Biochemist: The target is a DUF1801 domain-containing protein from Enterococcus, possibly just one domain of it.

Target: MYLHADNIDEYIELSYDSELLRKVIQIISSCFPKESPRYFDNGRTFSGIAFGKNPIPTADYEEAGLINIASQKSNISIYFYQFVNGENVFDDYVSRFPKSSVGKGCLRIKNVDFLEKHNEALASAIQSLDK

Starting antibody Fv, each chain numbered sequentially: VH: EVKLEESGGGLVQPGGSMKLSCVASGFTYRRYAQNWVRQSPEKGLEWVAEILYRKGKWGTHYAESVKGRFTISRDDSKSSVYLQMNNLRPEDTGIYYCTRFGDEGLLYWGQGTLVTVSA VL: DIVLTQSPASLAVSLGQRATISCRASESNEGGPPDNFNWFQQKPGQPPKLLIYSASELASGVPARFSGSGSGTDFSLNIHPMEEDDIAMYFCQQILEGTITFGGGTKLEIK

Where is the site?

Structural biologist: It spans the target's N-terminus, loops around R44 and Y61, and a strand bearing Y79. All structures and binding effects here are predicted from computer models, not measured.

Biochemist: What's your verdict on the first step, VH Y32N in CDR-H1: help, hindrance or neither?

Structural biologist: A predicted hindrance. The ring lying against target H4 gives way to a hydrogen bond, apparently a poor trade. The start remains the parent sequence.

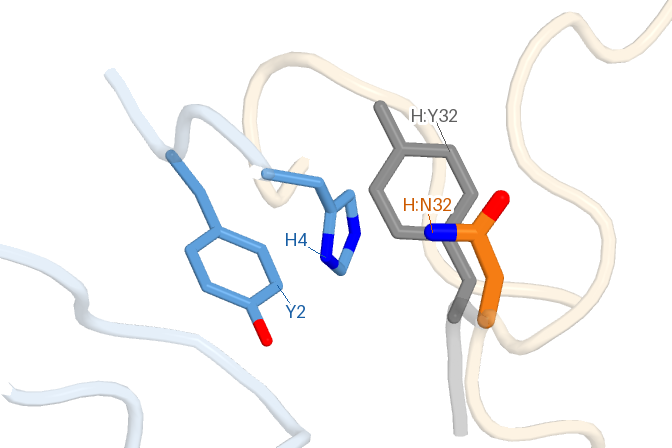
VH Y32N is shown near target Y2 and H4, with the old side chain gray, the new orange and the target blue. In every panel, a dashed line is a polar contact in that particular model; some don't hold up in repeat predictions, and the text doesn't count them.

Biochemist: Is VH R54L, in CDR-H2, a stronger binder?

Structural biologist: No, equivalent in the model, so it isn't kept. Leucine still touches target N42 but loses the backbone hydrogen bonds and the salt bridge to target D60. Removing repulsion from target R44 may compensate.

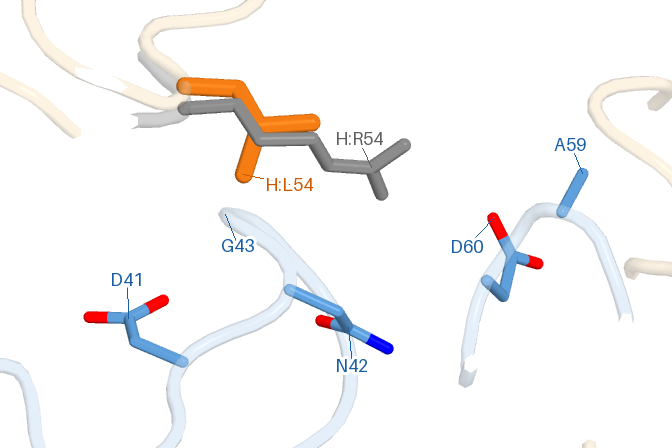
VH R54L is shown with target N42, A59 and D60.

Biochemist: Is VL G32Q, in CDR-L1, likely to gain or lose affinity?

Structural biologist: Likely to gain. Glycine only grazes the target. Glutamine hydrogen-bonds to target N54 and the I56 backbone and rests against T58, Y61 and Y81, probably filling unused space. This becomes the parent sequence.

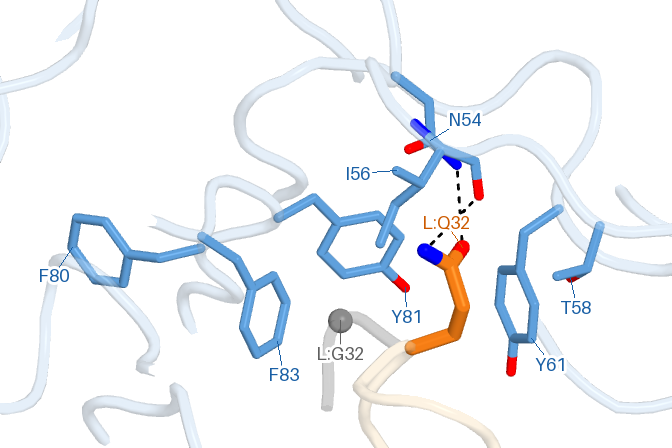
VL G32Q is shown with target N54, I56, T58, Y61 and Y81.

Biochemist: Does VH Y53D + VL N29K + VL E97N improve binding, or is it a liability?

Structural biologist: A large predicted liability. VL K29 gains a hydrogen bond to target Y61, and the other sites stay peripheral. However, VH L52 loses target R44, and VH R54 its bond to target N42. CDR-H2 may be unsettled, but no swap is isolated.

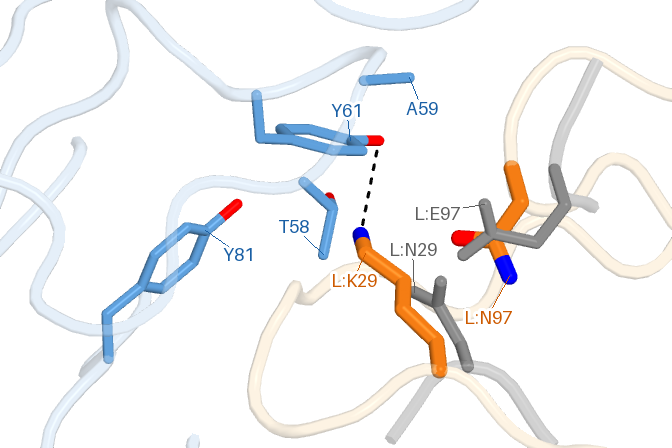
VL E97N and N29K are shown with target T58, A59 and Y61.

Biochemist: Is VH A33V + VH L52D + VL D35T predicted to bind more strongly?

Structural biologist: No, it appears far weaker. VH V33 settles against target G43 and R44, but VH D52 abandons leucine's contact with both. VL 35 has no stable contact either way. Lost hydrophobic cover is one plausible cause.

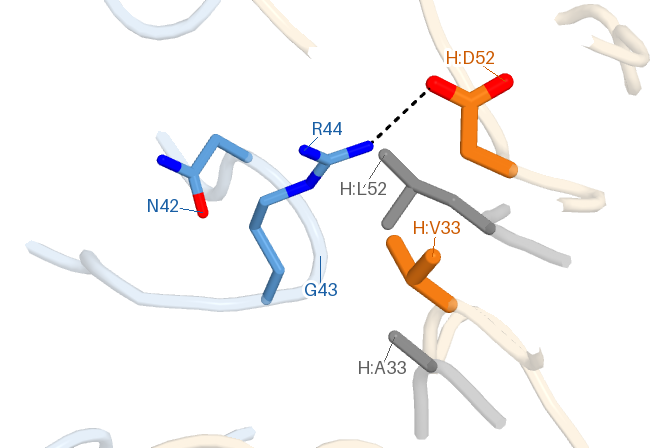
VH A33V and L52D are shown with target G43 and R44.

Biochemist: Your verdict on VH L52V + VL I95T + VL G98K?

Structural biologist: A large hindrance, as modelled. The shorter valine keeps target G43 but misses R44. In CDR-L3, T95 meets target T45, while K98 brings positive charge near target R44. Poorer surroundings for that arginine may be the cost.

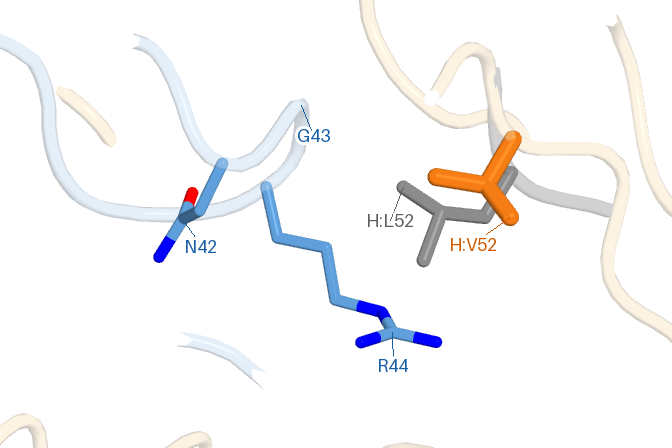
VH L52V is shown with target G43 and R44.

Biochemist: Is VL G31L stronger than the parent sequence?

Structural biologist: No, predicted equivalent. Leucine adds hydrophobic contact with target I56 and F83, but VH K55 loses its salt bridge to target E63, perhaps offsetting that. The parent sequence still carries only VL G32Q.

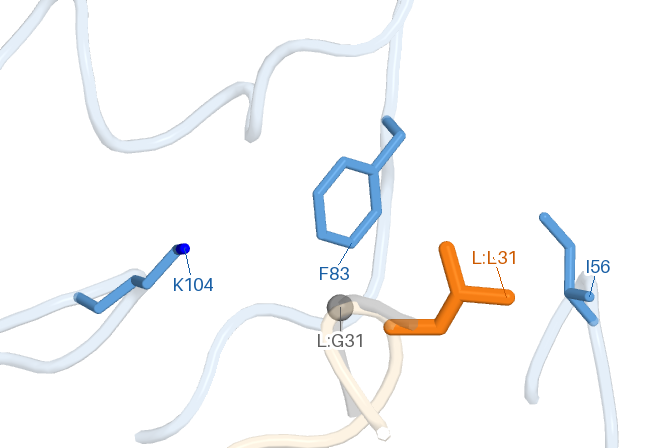
VL G31L is shown with target I56 and F83.

Biochemist: Would VL P34S gain or lose affinity?

Structural biologist: Likely to lose a great deal. Proline nestles against target F46 and Y79, whereas small, polar serine hardly reaches the aromatic patch. VL Q32 also loses its hydrogen bonds, suggesting the loop shifts.

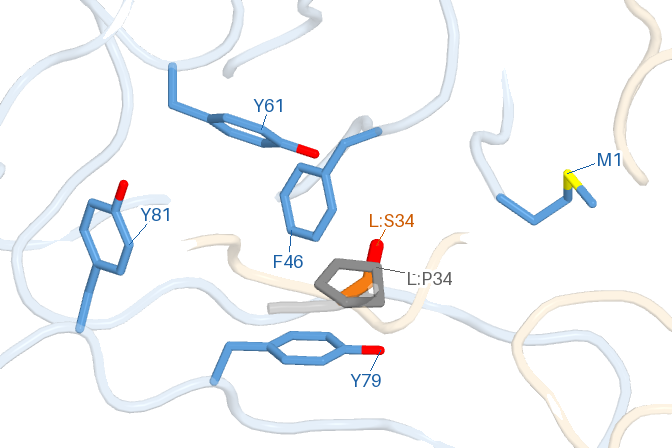
VL P34S is shown with target F46, Y61 and Y79.

Biochemist: Is VH Y29N + VH R54S + VL Y53E an improvement or a liability?

Structural biologist: A predicted liability. VH N29 lets go of target H4, VH S54 forfeits the bonds to target N42 and D60, and VL E53 largely leaves target M1. Any of these losses could contribute.

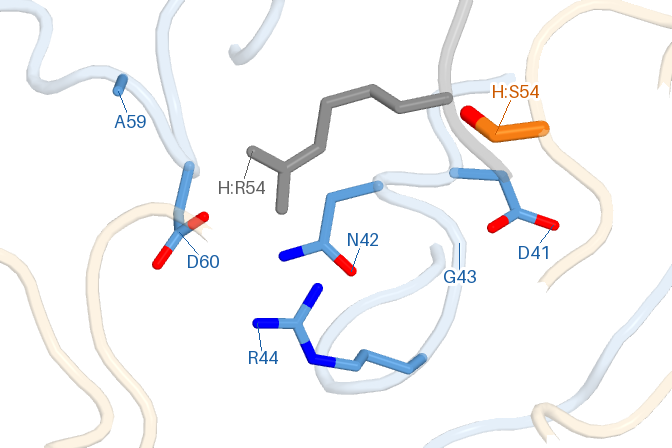
VH R54S is shown with target N42, R44 and D60.

Biochemist: Is VH A33N predicted to bind more strongly?

Structural biologist: No, it appears weaker. Both residues merely brush target G43 and R44, so direct contacts don't explain it. VH E50 lies less snugly against target R44, hinting at an indirect disturbance.

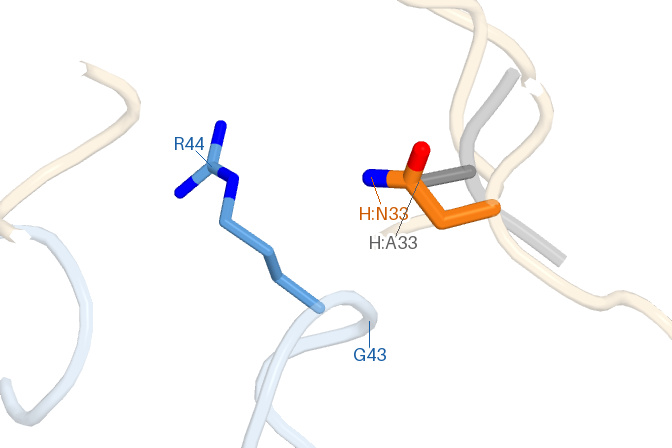
VH A33N is shown with target G43 and R44.

Biochemist: And VL P34L: help, hindrance or neither?

Structural biologist: A hindrance in the model. Leucine keeps target F46 and Y79 and adds Y61 and Y81. Yet VL Q32 loses its hydrogen bond to target N54, and VL P33 its bond to target Y81. The bulk may displace its neighbours.

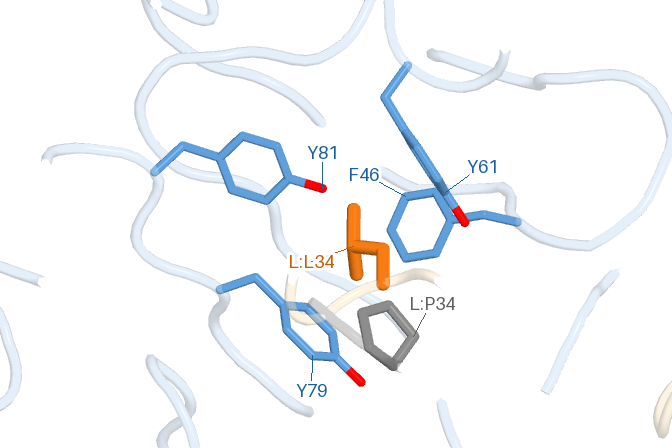
VL P34L is shown with target F46, Y61, Y79 and Y81.

Biochemist: Is VH R54E + VL G31I + VL P33Y a stronger binder?

Structural biologist: No, predicted weaker. VL I31 reaches target I56 and F83, and VL Y33 extends to target F83 and K104. But VH E54 loses arginine's contacts, and target D60 may repel it. Blame can't be assigned to one swap.

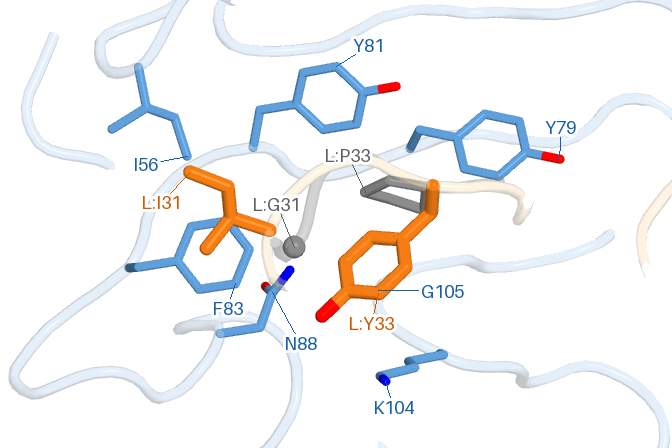
VL P33Y and G31I are shown with target I56, Y79, F83 and K104.

Biochemist: How is affinity likely to move with VH Y29S?

Structural biologist: It probably holds. Serine gives up the ring's contact with target H4 but keeps a hydrogen bond to it, so the ring seems dispensable. The parent sequence stays.

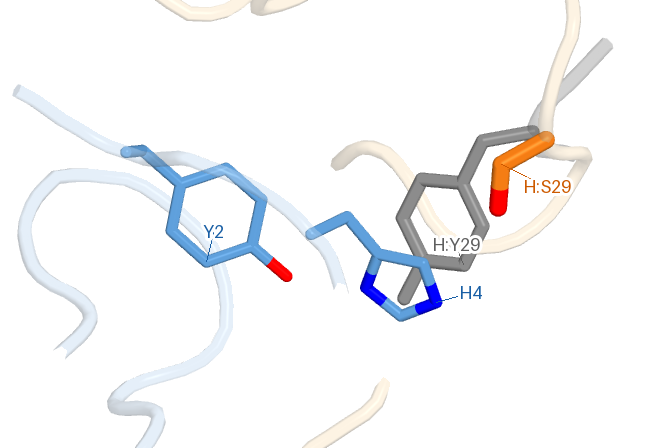
VH Y29S is shown with target Y2 and H4.

Biochemist: Does VH R31K + VH L52F + VH F101N improve binding, or is it a liability?

Structural biologist: It improves predicted binding. VH K31 makes no lasting contact. VH F52 lies against target R44, where a ring could favor a cation–π interaction. In CDR-H3, N101 trades target R44 and T45 for Y2. VH H61 and the VL L96 backbone also engage target R44, and VL E97 hydrogen-bonds to target T58. The swaps share the credit, and all join the parent sequence.

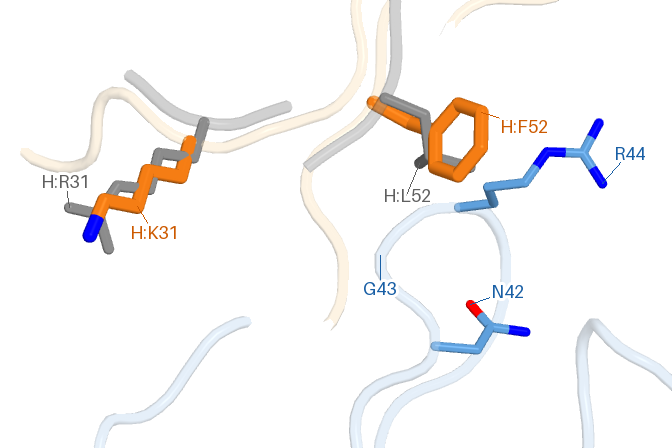
VH L52F and R31K are shown with target N42, G43 and R44.

Biochemist: Is VL G31L + VL P34V + VL G98S predicted to bind more strongly?

Structural biologist: No, it appears comparable and isn't kept. VL L31 again meets target I56 and F83, while VL S98 only skims target R44. VL V34 preserves contact with target F46 and Y79, perhaps because it is near proline's size.

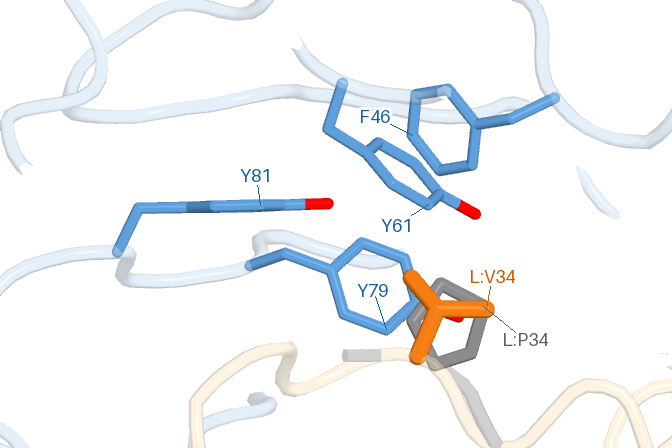
VL P34V is shown with target F46 and Y79.

Biochemist: Your verdict on VH K55P + VL N36I + VL E97D?

Structural biologist: A large predicted hindrance. Proline removes the salt bridges to target E62 and E63, and isoleucine cannot hydrogen-bond to target Y61. The shorter aspartate keeps its hydrogen bonds but fits less closely against target T58 and D60. Lost polar partners probably matter, though their shares are unknown.

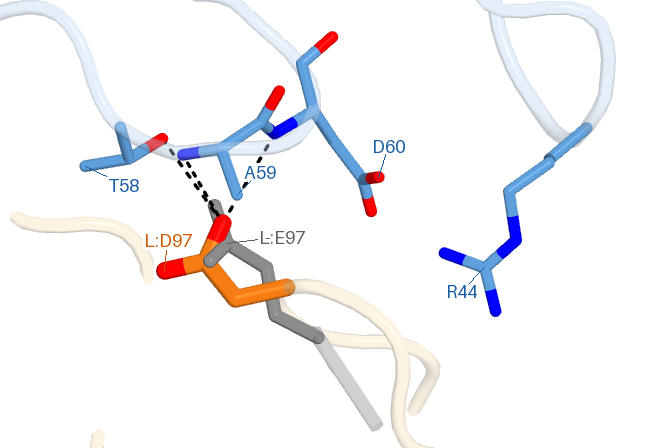
VL E97D is shown with target T58, A59 and D60.

Biochemist: Which design is best overall?

Structural biologist: The one with VL G32Q + VH R31K + VH L52F + VH F101N, which outranks the start and has a confidently predicted interface.

Its sequence: VH: EVKLEESGGGLVQPGGSMKLSCVASGFTYRKYAQNWVRQSPEKGLEWVAEIFYRKGKWGTHYAESVKGRFTISRDDSKSSVYLQMNNLRPEDTGIYYCTRNGDEGLLYWGQGTLVTVSA VL: DIVLTQSPASLAVSLGQRATISCRASESNEGQPPDNFNWFQQKPGQPPKLLIYSASELASGVPARFSGSGSGTDFSLNIHPMEEDDIAMYFCQQILEGTITFGGGTKLEIK

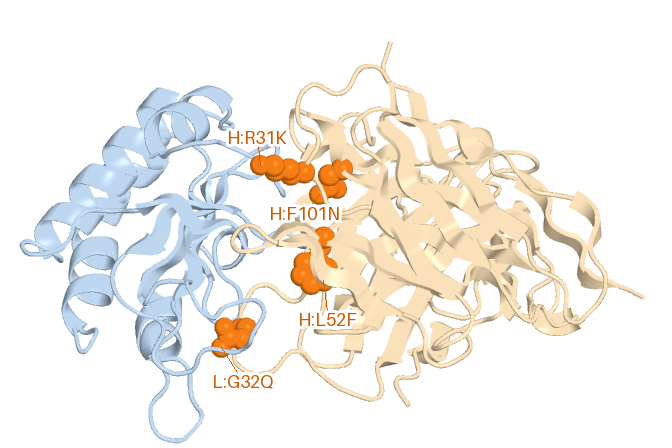
The final complex shows the target in pale blue, the binder in pale orange and changed side chains as orange spheres.

Biochemist: So what does this target want?

Structural biologist: The predictions favor glutamine at VL 32, bonding to target N54 and I56, and a compact nonpolar residue at VL 34, against target F46 and Y79. They favor tyrosine over asparagine at VH 32, beside target H4, and alanine over asparagine at VH 33.

Less certainly, since those swaps come in groups, they favor a large hydrophobic residue at VH 52 covering target R44, which VH E50 salt-bridges. The same caution applies to keeping VH K55 by target E62 and E63, VL N36 by target Y61, and VL E97 along the target's T58 loop.

They disfavor serine or leucine at VL 34, and combinations that shrink VH 52 or make VH 54 acidic. Extra contact alone, as at VL 31, brings no predicted gain.